Minibinder design against a Rhizobium DUF4037 domain-containing protein

Target sequence: MVRSFSRKAFPTELTARDWLSYSEQTLLAVTAGAVFHDDAGELSALRARLAYFPRDIWLYKLAAQWGRIAEERAYVGRAGDVGDELGSRVIATRMVGNIMRLAMLIERRYAPYPKWFGTAFSRLACASDLAPLLEQVLAARTWRERESALVEACRFVAELQISRGIPGAIAPVIGSLKDRPYRFVDSVKIFDAIRAAIKDEDLRLLPEFGGADQFLNSNFVLAVPTYASAATGALLDTTSRKPAG

Starting binder sequence: MKTPEQLATELALEAFKDFGIIMIQADSDDDGDHLFIVVYLDSDRFDPTEEQQRKAEEVAAKLKSPVNINIV

Modelled complex:
């Protein structure tokens, strides 16, 4: 069934709330493609302003992506220990997707809509080194192998951040979950360090929800700017923060 | 009376009718001065073909406003 949607005007200037409310696929969609009838150059200027996230928004999203990784960092092993191989594999697959999105953020590339997510990843400069590590996660026969492969993939992207000079990037440290035998990169320390490099105090203090792509998983919602902004706005309003100007 | 976004949607639906349309999005900026059209196609190609780009030109030719047309 063909869907068509006609909608609400884009702001000519984006606040921090706006930057977080548009999905990356929406931002990509309006900054790629061809421009017509732009004799005054105003549309081209708008596209240039939207080309990628401003520094502090970018760092906020980078930190939040490490937050996503941190949320489930021990779950591959915890599911595996109770004999839930299917659950362990599903968790690991989600973590692979989170690492792929992190790589796109590191390389300052907007993630496209889901059909092209993997193709866009394959075009990253880091993909030839990172993709084999992620494939080892997916091919792992045990949760211990899966965990080890995830640790190596996370170590790679943490080192990549350093080599790219990303503000706040730190060397990866292997952590454990208290009295449990699970191993992971200490992603909490990484997101704290990147968050500390954010200069805009309101963004630095904002909980690490990320942008719409990082806490919403429905493409139906993400593809429609008004749906994504309504969901993001509702979340941001729980923090009682004023929109950054 | 049709909005510019409704007109843009109709033009894109007609121009791309043979390419397996998943969705057409047409939006404008706050002032309504600039149009953004996104054509989502059921395509095996990440990058648009020359024929698909020509269809975008056909849509643009029937519009007066500055417009960005992206094929996804």

All structures here are predictions, and every binding outcome is computed from them rather than measured.

1. Ser28→Phe/Asn68→Thr. Binder Ser28 grazes target Arg7 and Ala9, while binder Asn68 hydrogen-bonds to target Arg47 and the Ala32 backbone. The mutant ranks worse, so the starting binder remains the parent sequence. Phe28 gains a backbone hydrogen bond with target Ala9, but Thr68 keeps only the bond to target Arg47. Threonine may be too short to bridge both of asparagine's partners.

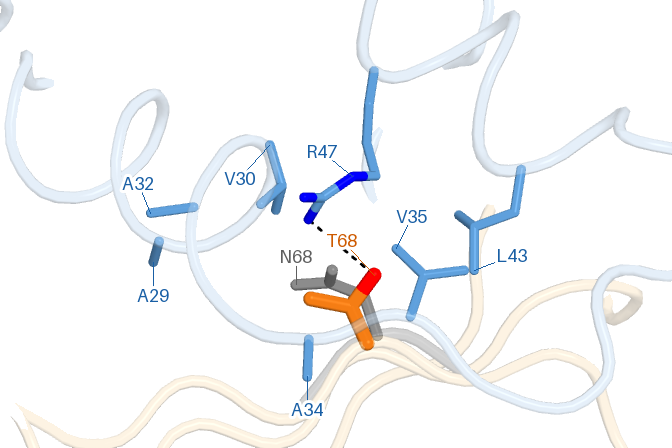
Asn68→Thr, with the old side chain gray, the new one orange, and target residues including Ala32 and Arg47 blue. These views use one predicted model apiece and draw its polar contacts as dashes; the text counts only contacts that most of the models share.

2. Leu41→Phe/Ile69→Gln. Leu41 lightly contacts target Tyr113 and Lys115; Ile69 pairs its backbone with target Ala34 and rests on target Phe36. Predicted affinity falls sharply, and the parent sequence stays. The mutant cannot be placed reliably on the target. Losing hydrophobic packing at position 69 is a plausible cause, though the bulkier Phe41 could also contribute.

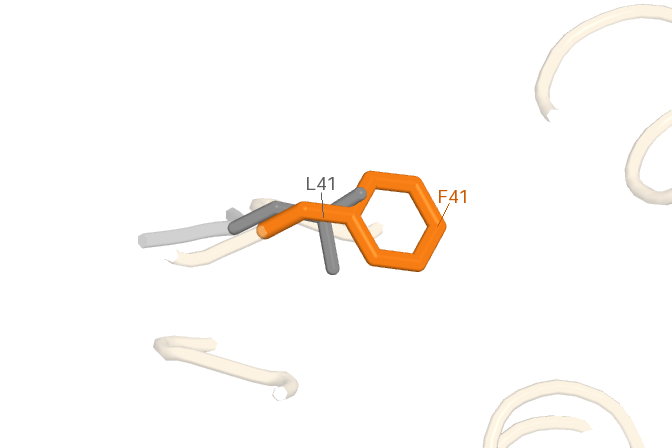
Leu41→Phe, overlaid on the parent pose, with no target residue near enough to draw.

3. Ala26→Val/Arg45→Tyr. Ala26 just reaches target Phe5, and Arg45 brushes target Trp116. The ranking is essentially unchanged, and neither mutation is kept. Val26 makes backbone hydrogen bonds with target Phe5 and Arg7, while Tyr45 remains peripheral. Such bonds need no particular side chain, so valine may add little of its own.

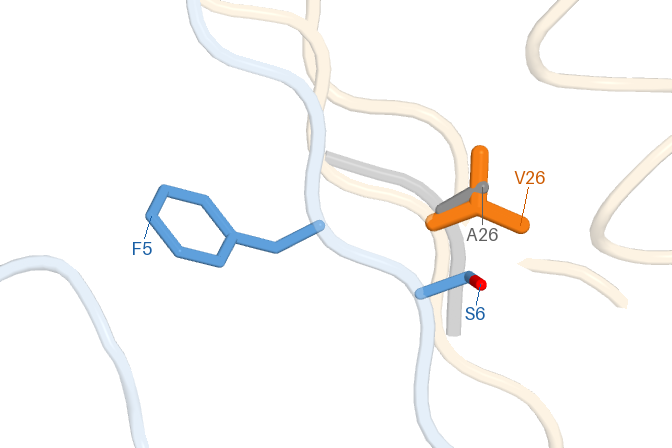
Ala26→Val beside target Phe5 and Ser6.

4. Ile22→Gln/Asn70→Gln. Ile22 skims target Met1 and Tyr113; Asn70 lies against target Ala29, Ala32 and Gly33, bonding to the Ala29 backbone. Predicted affinity holds about level, leaving the parent sequence in place. Gln22 pairs backbones with target Arg3, while Gln70 loses target Ala29 but keeps the other two contacts. The gain and loss may cancel.

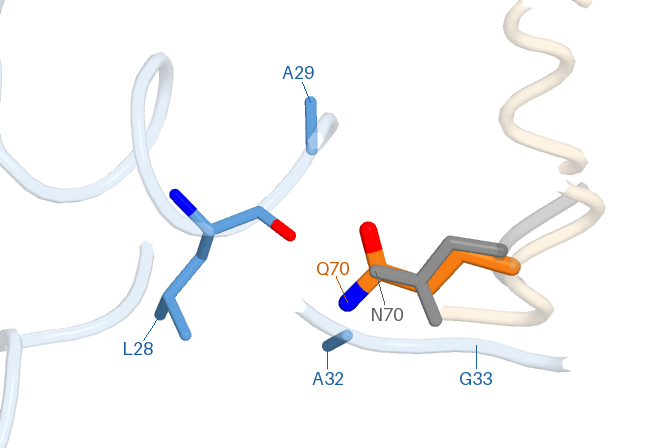
Asn70→Gln near target Ala29, Ala32 and Gly33.

5. Gln6→Glu/Asn70→Ala. Gln6, in the binder's first helix, has no stable target contact; Asn70, on its third strand, bonds to target Ala29. The calculation favors this mutant, which becomes the parent sequence. Glu6 only grazes target Ser6. Ala70 sits against target Ala29, and binder Asn68 shifts its hydrogen bond from target Ala32 to Ala29 and meets target Val30. A small residue at 70 may let the strand settle better, although neither mutation is tested alone.

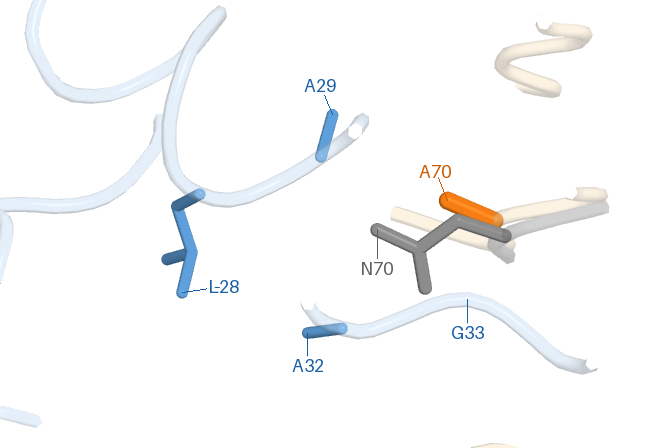
Asn70→Ala near target Leu28, Ala29, Ala32 and Gly33.

6. Leu41→Gln/Ala70→Glu. The Leu41 backbone bonds to target Lys115, and Ala70 touches target Ala29. This pair ranks worse and is dropped. Gln41 preserves the backbone bond, while Glu70 spreads onto target Ala32 and Gly33, bonding to the latter's backbone. The cost of burying a charge against this uncharged patch may outweigh the extra contacts.

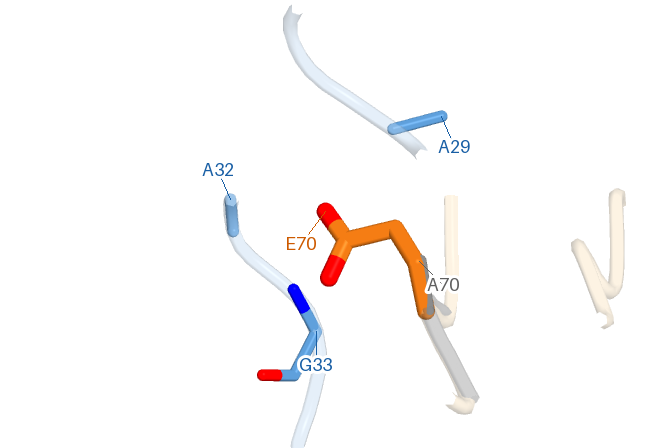
Ala70→Glu with target Ala29, Ala32 and Gly33.

7. Asp30→Arg/Ala70→Val. Loop residue Asp30 pairs backbones with target Phe10 and touches target Pro11; Ala70 faces target Ala29. Predicted affinity falls, so the parent sequence is retained. Arg30 trades those loop contacts for a salt bridge to target Glu42. Val70 reaches target Gly33, and binder Asn68 loses its bond there, suggesting that a branched side chain crowds the strand.

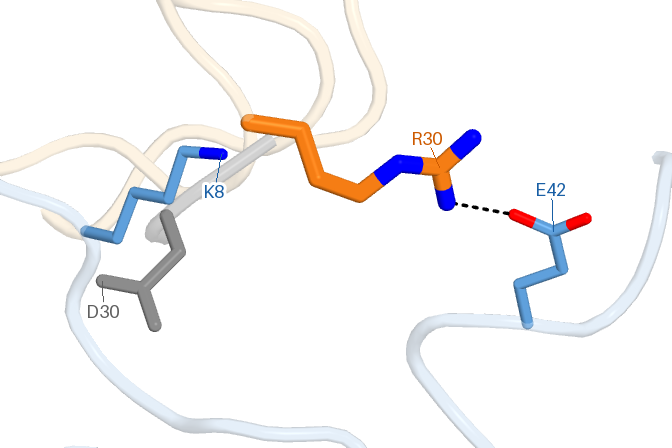
Asp30→Arg near target Lys8 and Glu42, with the parent overlaid on the mutant pose.

8. Asp47→Thr/Asn68→Leu. Binder Asp47 forms a salt bridge with target Arg123; Asn68 bonds to target Arg47 and the backbones of target Ala29 and Gly33. The mutant is disfavored by the calculation and set aside. Thr47 has no lasting contact, and Leu68 nestles among target Val30, Gly33, Val35 and Arg47 without hydrogen bonds. Added packing apparently cannot repay the polar interactions lost at both sites.

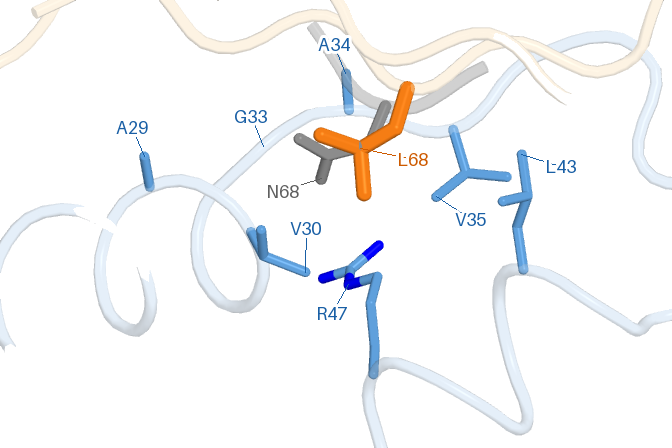
Asn68→Leu among target Val30, Gly33, Val35 and Arg47.

9. Phe36→Val/Ala56→Met. Binder Phe36, on the second strand, covers target Val30, Leu43 and Leu46; Ala56 touches the target's own Phe36. The result ranks worse, and the parent sequence stands. Val36 contacts only target Phe10, while Met56 keeps alanine's partner. Valine is probably too small to span this hydrophobic patch.

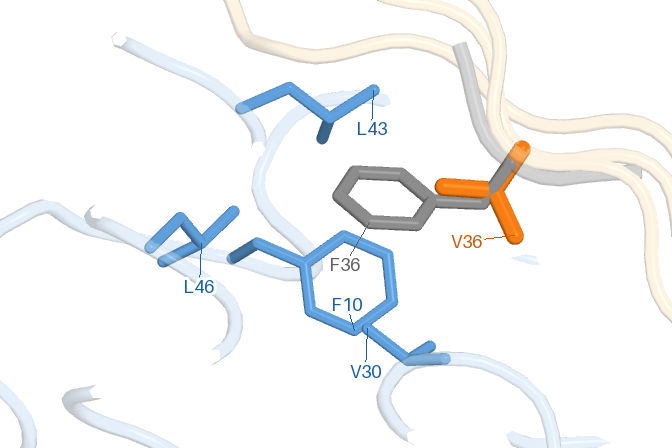
Binder Phe36→Val with target Phe10, Val30, Leu43 and Leu46.

10. Ile22→Tyr/Asp30→Phe. In the current parent, Ile22 and Asp30 make backbone hydrogen bonds with target Arg3 and Phe10, respectively. The calculation shows no clear preference, and neither mutation advances. Both bonds disappear: Tyr22 skims target Met1 and Tyr113, and Phe30 leans on target Lys8. These bonds seem dispensable, unless the new packing compensates.

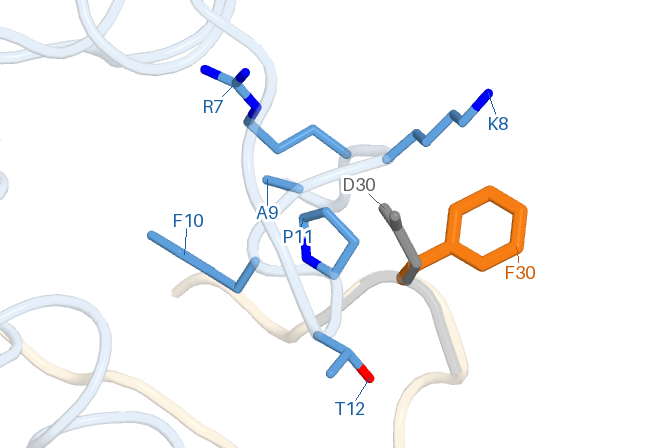
Asp30→Phe beside the target loop from Arg7 to Thr12.

11. Asp29→His/Asp47→Lys. Asp29 rests against target Thr12, and Asp47 pairs with target Arg123. Predicted affinity falls, and the mutant is discarded. His29 adds a hydrogen bond to target Thr12 and reaches target Leu46, but Lys47 puts a positive charge beside target Arg123. As with threonine at 47, the missing salt bridge is a likely cost, here compounded by repulsion.

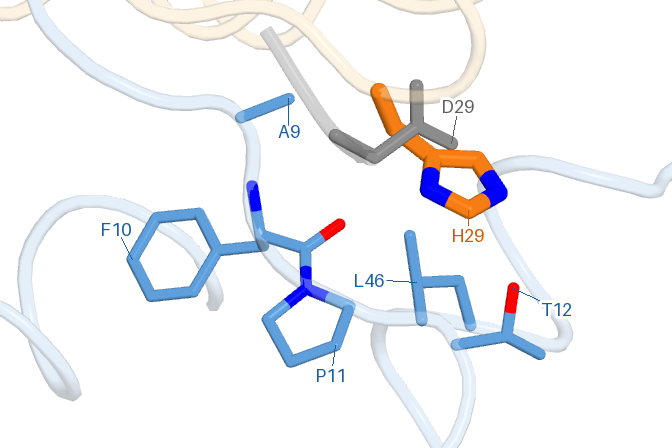
Asp29→His near target Phe10, Thr12 and Leu46.

12. Met23→Leu/Arg45→Glu. Met23, on the first strand, lies against target Arg3 and Phe5; Arg45 brushes target Trp116. Predicted affinity rises, and both mutations enter the parent sequence. Leu23 retains only target Arg3, and Glu45 stays marginal. Elsewhere, binder Glu10 gains a salt bridge to target Arg3, binder Leu13 packs against that arginine, and binder Gln25 bonds to target Ser4. The benefit may therefore be indirect, and cannot be assigned to either mutation.

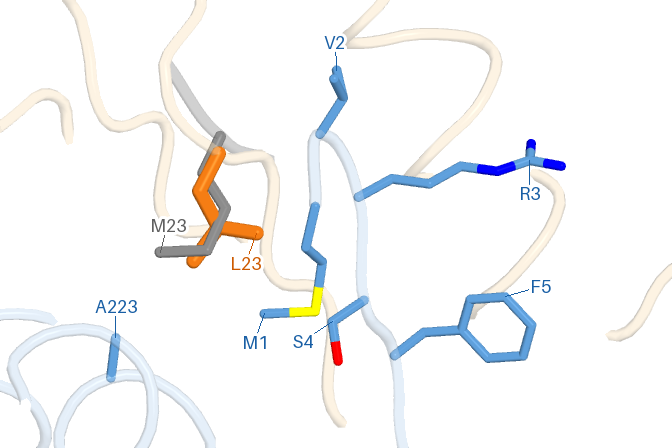
Met23→Leu with target Arg3, Ser4, Phe5 and Ala223.

13. Gln25→Glu/Pro66→Ala. Binder Gln25 bonds to target Ser4 and touches target Val224 and Pro225; Pro66 sits against target His37 and Leu43. The calculation strongly disfavors the pair, which is not kept. No dependable binding arrangement emerges. A partly buried charge at 25 or a looser loop at 66 could be responsible, but both explanations are conjecture.

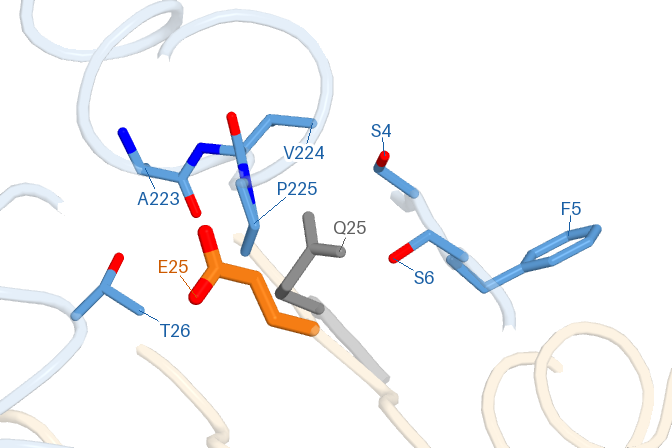
Gln25→Glu, overlaid on the parent pose, near target Ser4, Ala223, Val224 and Pro225.

14. Asp27→Met/His34→Phe. Asp27 hydrogen-bonds to target Ser6 and contacts target Ala9, Phe10 and Pro225; His34 meets target Glu42 and Leu43. This mutant ranks better and takes over as the parent sequence. Met27 lies on target Ala9 and Phe10, Phe34 extends histidine's contacts to target Leu46, and binder Gln25 bonds to the target Ala223 backbone. Nonpolar side chains probably suit this largely hydrophobic surface, even though binder Glu10 and Leu13 let go of target Arg3. The individual contributions are unresolved.

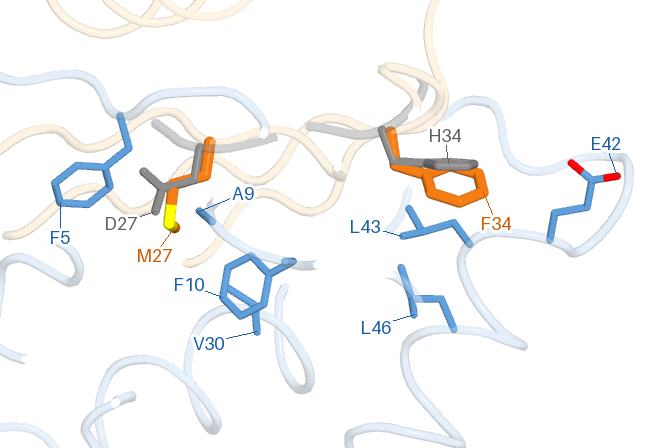
Asp27→Met/His34→Phe with target Ala9, Phe10, Glu42, Leu43 and Leu46.

15. Phe46→Tyr/Val72→Asn. Phe46 nestles against target Trp116, Thr119 and Arg123, and the terminal Val72 against target Tyr113. Predicted affinity falls steeply; the parent sequence is unchanged. The mutant's placement is too uncertain to assign contacts. Both mutations add polar groups at packing sites, so either might leave a hydrogen-bonding group buried without a partner.

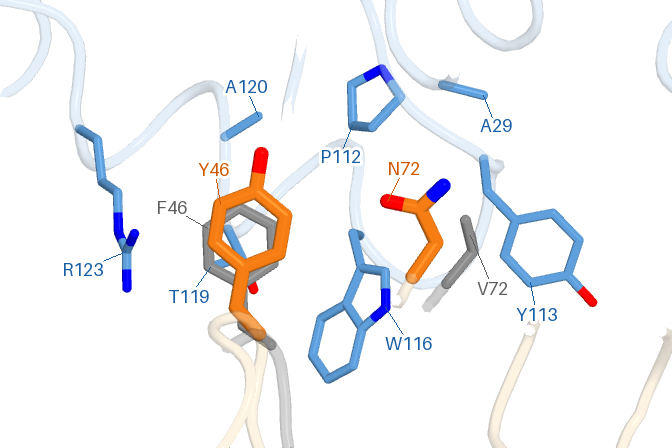
Phe46→Tyr/Val72→Asn, overlaid on the parent pose, with target Tyr113, Trp116, Thr119 and Arg123.

16. Asp33→Thr/Glu57→Ala. Loop residue Asp33 has no consistent target contact, while Glu57, in the second helix, lies against target Phe36. The mutant ranks far worse and is dropped. Thr33 still lacks a partner, and Ala57 still touches target Phe36, so the local contacts do not explain the result. Contacts elsewhere are lost at target Phe10, Leu46 and Ala223 and gained at target Ala29, Lys115 and Trp116, suggesting that the binder shifts.

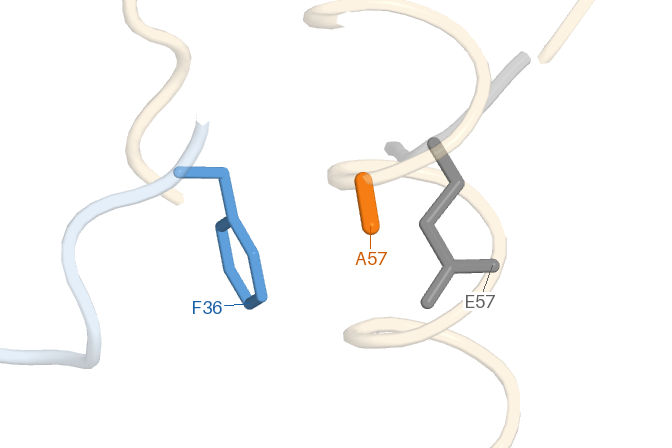
Glu57→Ala beside target Phe36.

17. Thr9→Ile/Asn68→Ile. Thr9 grazes target Arg3 and Ser4; Asn68 hydrogen-bonds to target Ala29, Gly33 and Arg47. The calculation disfavors the mutant, and the parent sequence remains. Ile9 packs against target Ser4 and Phe5, while Ile68 adds contact with target Val35 and Leu43 but makes none of asparagine's bonds. Together with the threonine and leucine mutants, this suggests that hydrogen-bond geometry matters more than packing at 68.

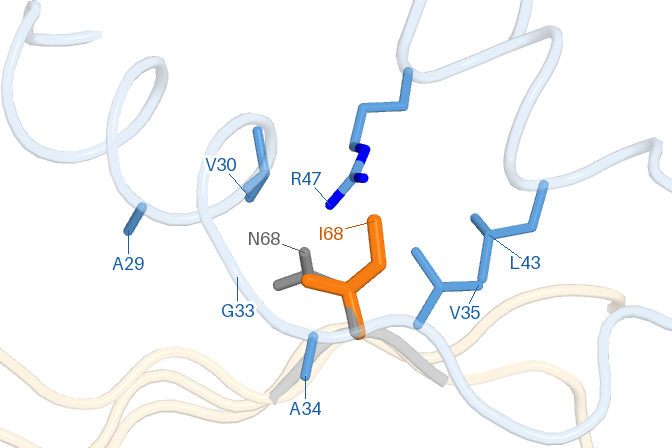
Asn68→Ile among target Val30, Gly33, Val35, Leu43 and Arg47.

The best design overall is mutant 14, which carries Gln6→Glu/Met23→Leu/Asp27→Met/His34→Phe/Arg45→Glu/Asn70→Ala. It ranks far better than the starting binder, and its interface is predicted with confidence.

Final binder sequence: MKTPEELATELALEAFKDFGIILIQAMSDDDGDFLFIVVYLDSDEFDPTEEQQRKAEEVAAKLKSPVNIAIV

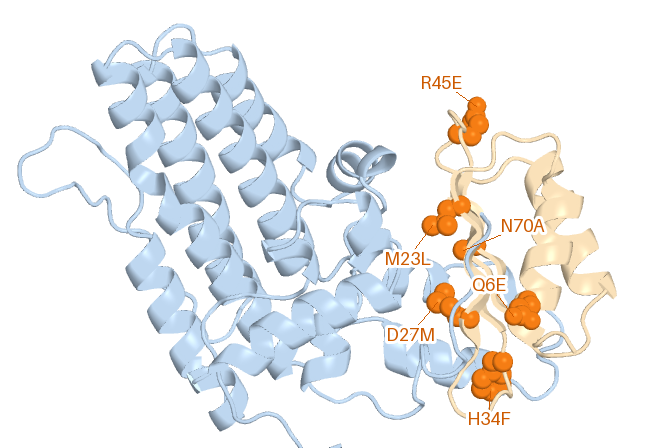
The final complex, with the target pale blue, the binder pale orange, and side chains that differ from the start as orange spheres.

The predictions favor a binder whose third strand pairs with the target's strand, through backbone bonds from binder Val67 and Ile69 to target Phe36 and Ala34. On that strand they prefer asparagine at 68, linking target Arg47 with the target backbone, and a small alanine at 70 against target Ala29. Binder Glu57, Ala60, Val67 and Ile69 surround the ring of target Phe36.

Nearby, the calculations favor large nonpolar side chains, with binder Met27, Phe34 and Phe36 covering target Phe10, Val30, Leu43 and Leu46. A second patch takes binder Phe46 against target Trp116, binder Val72 against target Tyr113, and an acid at binder position 47 opposite target Arg123. On the first strand, the preferred design has Leu23 against target Arg3 and a neutral Gln25 bonding to target Ala223.

The predictions argue against enlarging binder position 70, shrinking 36, replacing Asn68 or removing the negative charge at 47. The largest computed losses accompany Leu41→Phe/Ile69→Gln, Gln25→Glu/Pro66→Ala, Phe46→Tyr/Val72→Asn and Asp33→Thr/Glu57→Ala, whereas binder positions 22 and 45 appear tolerant. Because every mutant changes two residues, each single-position preference remains an inference.